Target, a metal-sulfur cluster assembly factor from Chloroflexota: MVASKEDELMESLRSVIDPEIGLNVVELGLIRSTELDEENDTANITMILTTPFCPYGPQLIGQVREAGSQVMSGGVTVEIGTELWDPSMMEEGAGGDWGLF

Starting nanobody (VHH): QVQLVESGGGLVQAGGSLRLSCAVSGRGYRILFLGWFRQAPGKEREFVATINAGDGRELYADSVKGRFTISRDTAKNMVFLQMNSLKIEDTALYYCAVEAVDLDSDGPYGGLGIYWGQGTQVTVSS

The site centred on the target's loop residues Pro52 and Phe53, with a helix (Gly57 to Arg65) and the Ile80 to Leu84 stretch nearby. Numbering runs sequentially along each chain, with no antibody scheme. Structures and binding outcomes alike were predictions, with no affinity measurements behind them.

Each step swapped nanobody residues in the baseline, the best design up to that point.

Step 1 swapped Phe33 to Ala, Arg57 to Tyr and Pro108 to Ile. The predicted effect was much weaker binding. Phe33 in CDR1 had rested against the target's Pro52, Phe53 and Leu84, a nonpolar patch that alanine could hardly cover. The variant could not be placed reliably, however, and no single swap could be blamed.

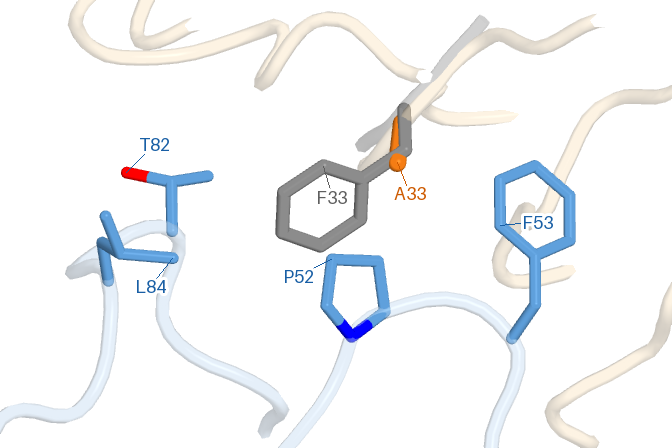
Phe33 to Ala near target Pro52, Phe53, Thr82 and Leu84, with the old side chain gray, the new one orange and target residues blue. Here and below, any dashes link polar atoms that lie close in one sampled model; the text goes by what most predictions agree on, which may be fewer bonds.

Step 2 tried Arg30 to Trp, Arg57 to Val and Ala97 to Trp. Of baseline and variant, the baseline was predicted to bind far better. Arg30 had hydrogen-bonded to the backbone of target Ile80, and Ala97 in CDR3 had sat against target Phe53, where tryptophan may not fit. No dependable pose emerged to check this.

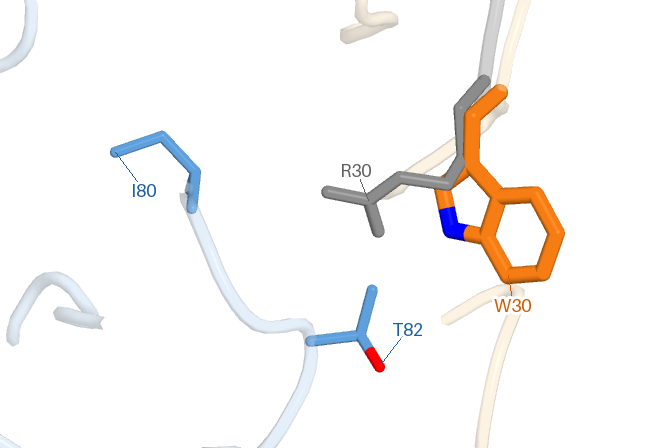
Arg30 to Trp, overlaid on the baseline pose, near target Ile80 and Thr82.

Step 3 combined Leu32 to Lys, Gly35 to Arg and Ile114 to Tyr. Computed affinity was far lower, and the pose uncertain. Leu32 had contacted target Ile80 and Thr82, while Ile114 met target Phe53 and Gly35 grazed it. Two new charges at these largely nonpolar contacts were plausibly costly.

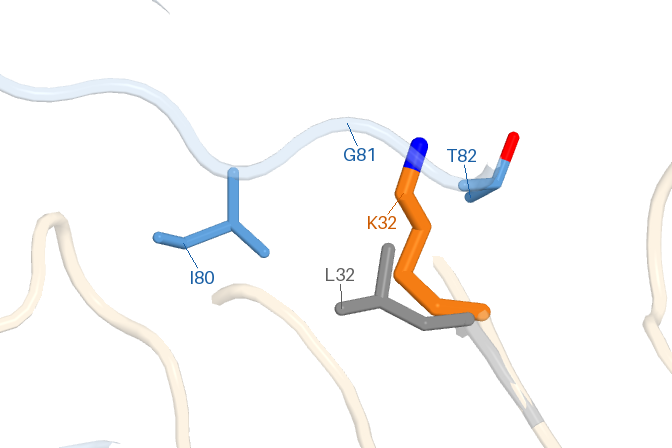
Leu32 to Lys, overlaid on the baseline pose, near target Ile80, Gly81 and Thr82.

In step 4, Arg30 to Trp, Gly110 to Arg and Leu112 to Phe severely compromised predicted affinity. In CDR3, Leu112 had lain against target Gly57 and Ile61, and Gly110 had brushed Ile61 and Arg65. An arginine there might repel Arg65, though the new contacts could not be resolved.

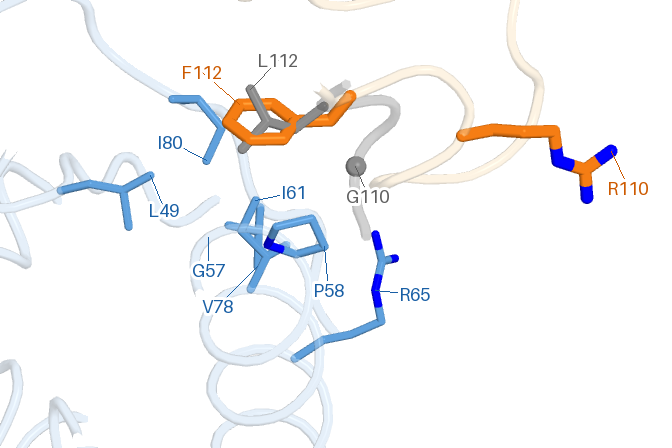
Leu112 to Phe and Gly110 to Arg, overlaid on the baseline pose, near target Leu49, Ile61 and Arg65.

Step 5 swapped Gly35 to Leu, Gly54 to Arg and Gly107 to Arg. The expected result was much weaker binding, with no clear pose. Gly107 had made a backbone hydrogen bond to target Arg65, while Gly54 in CDR2 had no lasting contact. Glycine permits tight turns and close packing, so losing three may have distorted the loops.

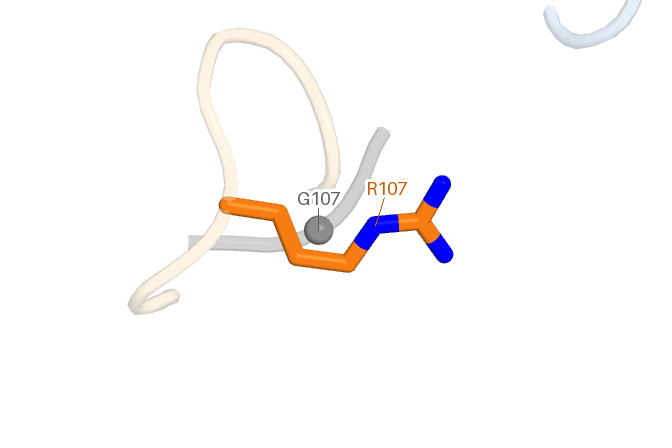
Gly107 to Arg, overlaid on the baseline pose, with no target residue close enough to draw.

Step 6 tested Pro108 to Asp alone. Neither variant nor baseline was clearly the better predicted binder, so the baseline stayed. Proline's backbone hydrogen bond to target Arg65 gave way to glancing contacts with Ile61, Gly62 and Arg65. That bond seemed dispensable, and an acid near the arginine brought no evident gain.

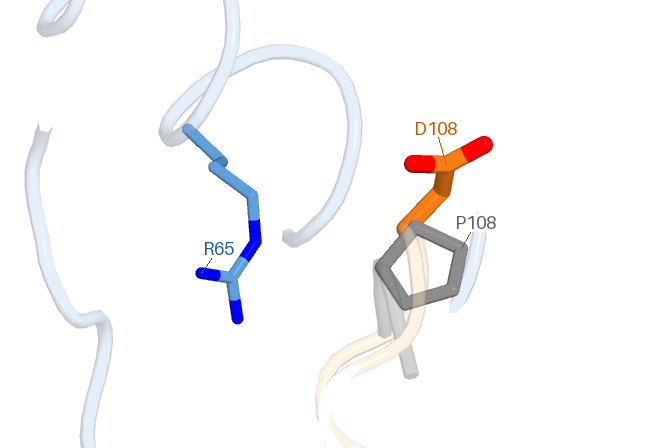
Pro108 to Asp beside target Arg65.

Step 7 combined Phe33 to Pro, Gly54 to Leu and Ala97 to Gly. Modelled affinity was far lower, with no trustworthy placement. Phe33 and Ala97 had both touched target Phe53, so shrinking them probably left its ring poorly covered. Proline may also have strained CDR1.

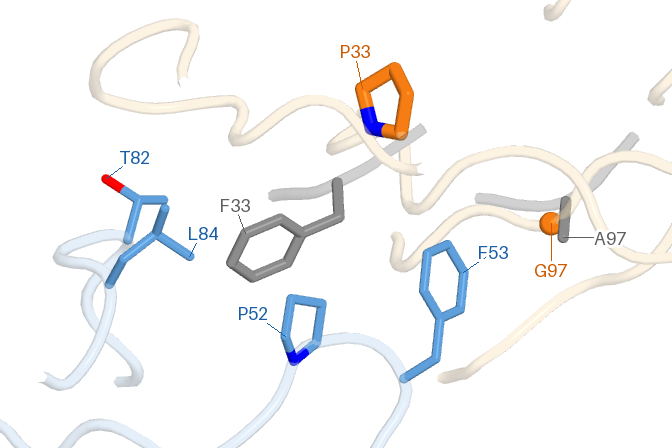
Phe33 to Pro and Ala97 to Gly, overlaid on the baseline pose, near target Pro52, Phe53 and Leu84.

In step 8, Phe33 to Glu, Leu34 to Met and Asn52 to Thr sharply reduced predicted affinity. Asn52 in CDR2 had hydrogen-bonded to the backbone of target Thr82, and Leu34 had only skimmed target Phe53. Glutamate seemed ill suited to the nonpolar patch under Phe33, but the pose was too uncertain to confirm it.

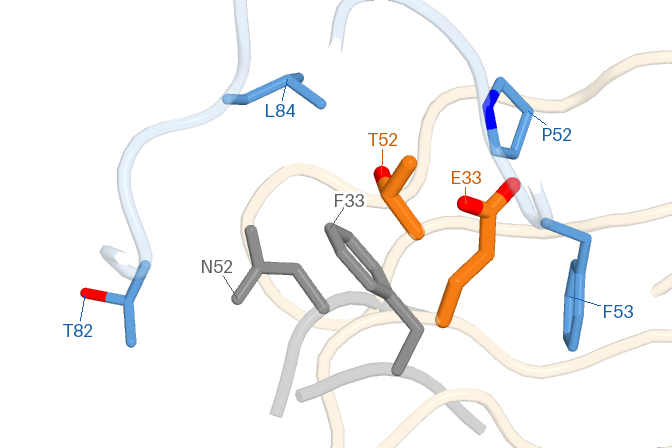
Phe33 to Glu and Asn52 to Thr near target Pro52, Phe53, Thr82 and Leu84.

Step 9 swapped Arg30 to Asn, Pro108 to Tyr and Leu112 to Val. Binding was predicted to become much weaker, and no convincing complex was found. The shorter asparagine and valine may have fallen short of their former target partners, Ile80 for position 30 and Gly57 and Ile61 for position 112.

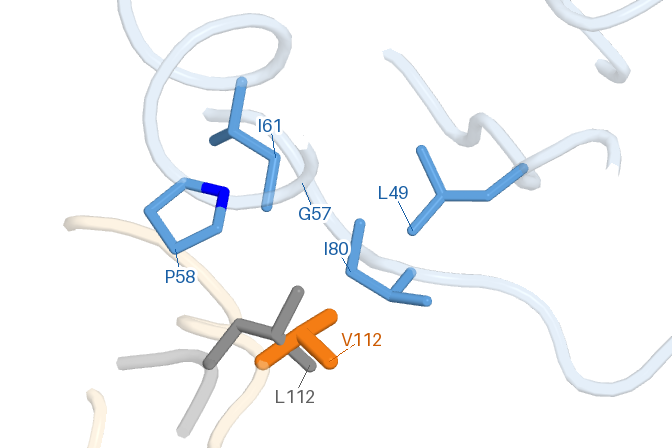
Leu112 to Val near target Leu49, Gly57, Pro58, Ile61 and Ile80.

Step 10 tried Asp104 to Tyr, Tyr109 to Asp and Leu112 to Phe, all in CDR3. The better predicted binder was the variant, which became the baseline. Phe112 kept target Gly57 and Ile61 and also reached Leu49, Pro58 and Ile80. Asp109 held target Pro58 but gave up Gln59 and Gly62, and position 104 made no stable contact before or after. Wider nonpolar packing may have helped, although no swap was isolated and Phe112 had also been part of step 4.

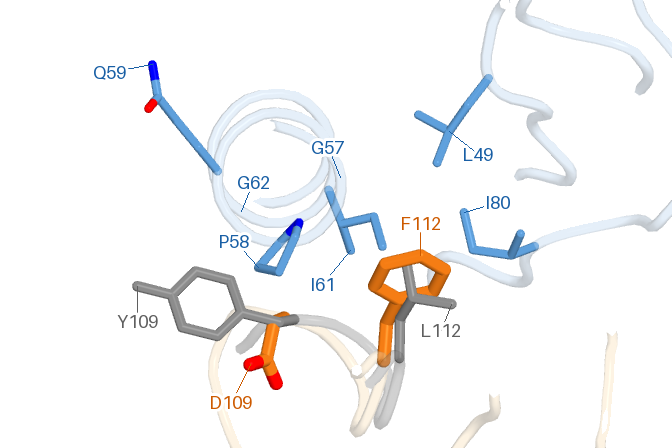
Leu112 to Phe and Tyr109 to Asp near target Leu49, Gly57, Pro58, Ile61 and Ile80.

Step 11 tested Phe33 to Val alone. Computed affinity was lower. In this baseline Phe33 spanned target Pro52, Phe53, Thr82 and Leu84, whereas valine reached only the first two. The nanobody's Leu32 also lost Thr82, its Thr50 shifted from Pro52 to Phe53, and its Val101 picked up Ile80. Being nonpolar was apparently not enough without the ring's reach.

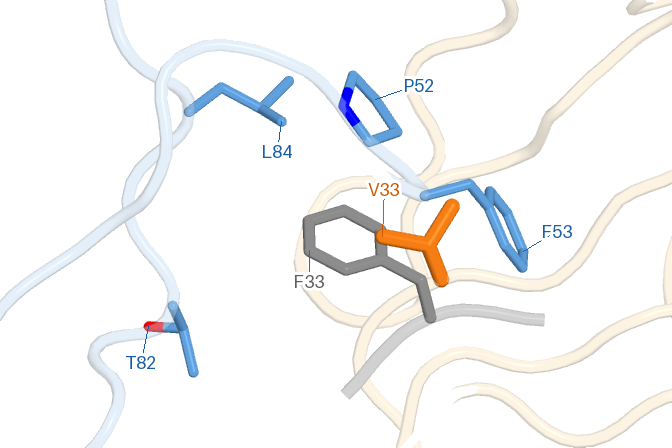
Phe33 to Val near target Pro52, Phe53, Thr82 and Leu84.

In step 12, Phe33 to Leu, Gly107 to Tyr and Gly110 to Arg greatly compromised modelled affinity. Like valine, leucine missed target Thr82 and Leu84. Tyr107 lost the backbone bond to target Arg65, and Arg110 found no steady partner. The nanobody's Leu32 and Asp109 also let go of Thr82 and Pro58, respectively, suggesting that both loops had loosened.

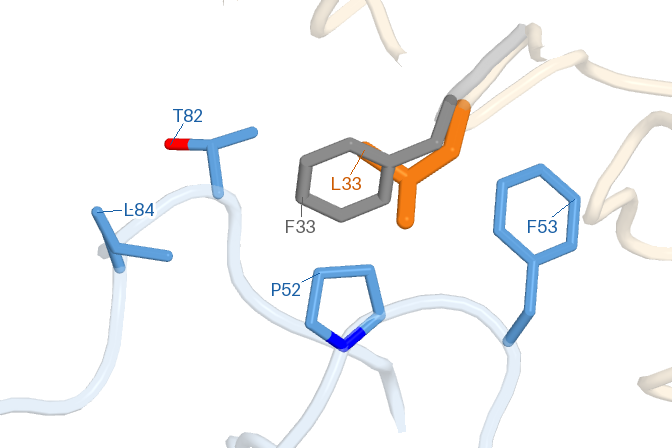
Phe33 to Leu near target Pro52, Phe53, Thr82 and Leu84.

Step 13 swapped Phe33 to Met, Thr50 to His and Arg57 to Tyr. The predicted effect was weaker binding. His50 and Tyr57 preserved contacts with target Pro52 and Leu84, respectively, but Met33 missed Thr82 and Leu84, and Leu32 again lost Thr82. New contacts from the nanobody's Glu99 to Pro52 and from its Asp106 backbone to Arg65 apparently did not compensate.

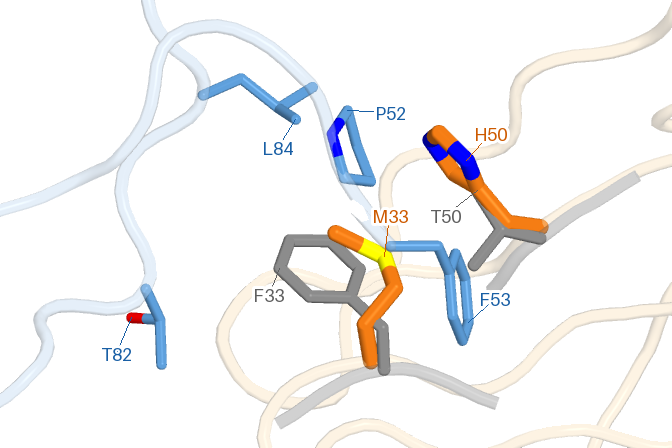
Phe33 to Met and Thr50 to His near target Pro52, Phe53, Thr82 and Leu84.

Step 14 tested Asn52 to Ser alone. Of the two designs, the variant was predicted to bind better, and it became the baseline. Both residues hydrogen-bonded to the backbone of target Thr82, so the contacts did not explain the gain. Perhaps the small, unbranched serine made that bond more comfortably.

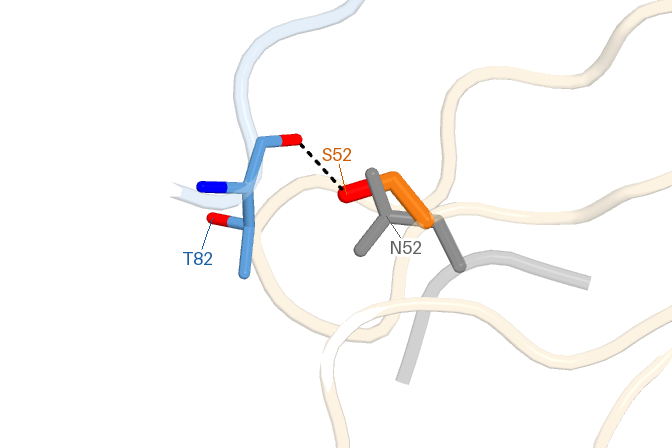
Asn52 to Ser beside target Thr82.

Step 15 combined Asp55 to Thr, Arg57 to Asp and Phe112 to Leu. Expected affinity was higher, and all three were carried forward. In CDR2, Thr55 gained light contact with target Thr82 and Glu83, and Asp57 still met Leu84. Leu112 retained target Gly57, Pro58 and Ile61 but lost Leu49 and Ile80, so the ring's extra contacts were not essential. Removing an acid near Glu83 may have eased repulsion, though the swaps were not tested separately.

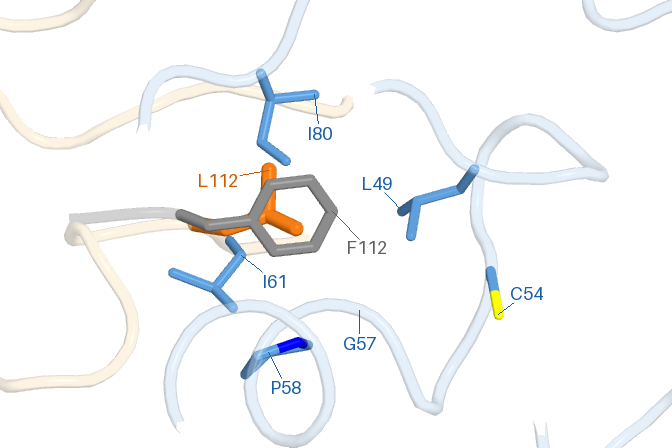
Phe112 to Leu near target Leu49, Gly57, Pro58, Ile61 and Ile80.

In step 16, Ala97 to Lys, Asp109 to Ile and Gly110 to Asn heavily reduced predicted affinity. Lys97 still touched target Phe53, Ile109 contacted Ile61 instead of Pro58, and the slight contact at position 110 moved from Ile61 to Arg65. A charge against Phe53 or a displaced CDR3 could have been responsible.

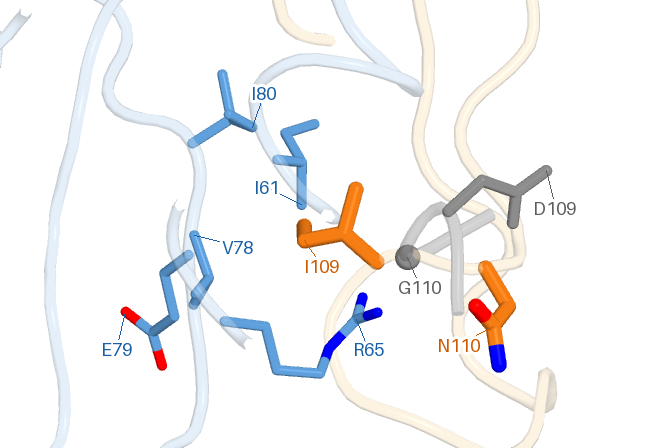
Asp109 to Ile and Gly110 to Asn near target Ile61 and Arg65, with the old binder overlaid on the new pose.

Step 17 swapped Phe33 to Val, Gly35 to Ala and Leu112 to Ile. The computed result was much weaker binding, without a credible pose. Val33 had already been unfavorable alone. Added bulk at position 35, beside target Phe53, or altered branching at 112, against the target helix, may have compounded it.

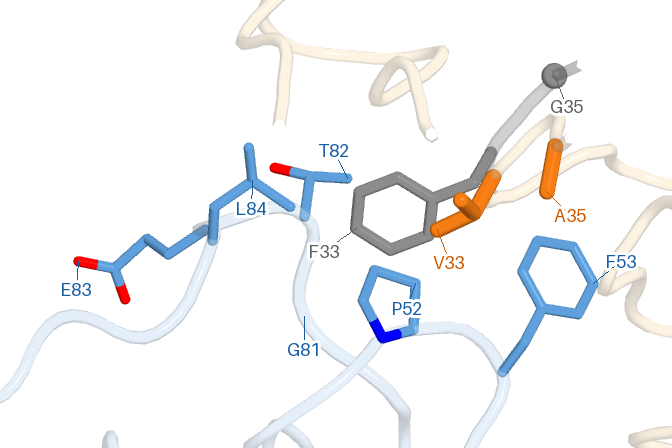
Phe33 to Val and Gly35 to Ala near target Pro52, Phe53, Thr82 and Leu84.

The best design came from step 15. It had a confidently modelled interface and was predicted to bind far better than the start, from which it differed by Asn52 to Ser, Asp55 to Thr, Arg57 to Asp, Asp104 to Tyr and Tyr109 to Asp.

Final nanobody: QVQLVESGGGLVQAGGSLRLSCAVSGRGYRILFLGWFRQAPGKEREFVATISAGTGDELYADSVKGRFTISRDTAKNMVFLQMNSLKIEDTALYYCAVEAVDLYSDGPDGGLGIYWGQGTQVTVSS

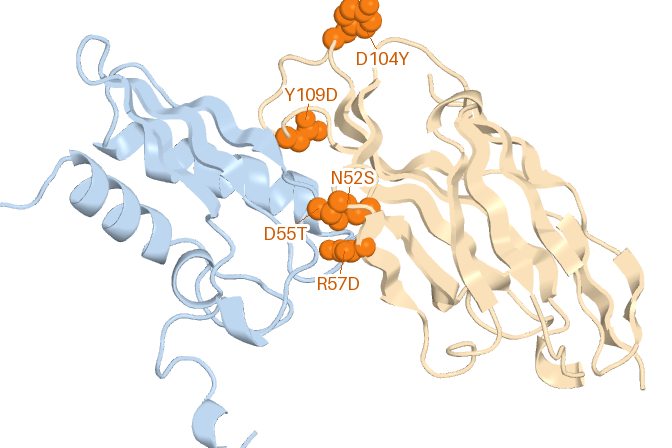
The whole final complex, with the target pale blue, the nanobody pale orange and side chains that differ from the start as orange spheres.

The predictions favored a nonpolar enclosure around the target's Phe53, built from nanobody Phe33, framework Phe37, Ala97 and Ile114, with Glu99 hydrogen-bonding to its backbone. Phe33 also bridged target Pro52, Thr82 and Leu84, and every design that replaced it fared worse. Along the target's Ile80 to Leu84 stretch, the favored arrangement was nonpolar Leu32 and a small polar Ser52 bonded to the Thr82 backbone. Against the target helix, position 112 accommodated leucine or phenylalanine, with Asp109 beside Pro58.

The predictions argued against smaller or non-aromatic side chains at nanobody position 33. More tentatively, since these swaps came only in combinations, they disfavored bulk or charge at 35 and 97, valine or isoleucine at 112, and replacing the glycines at 107 and 110.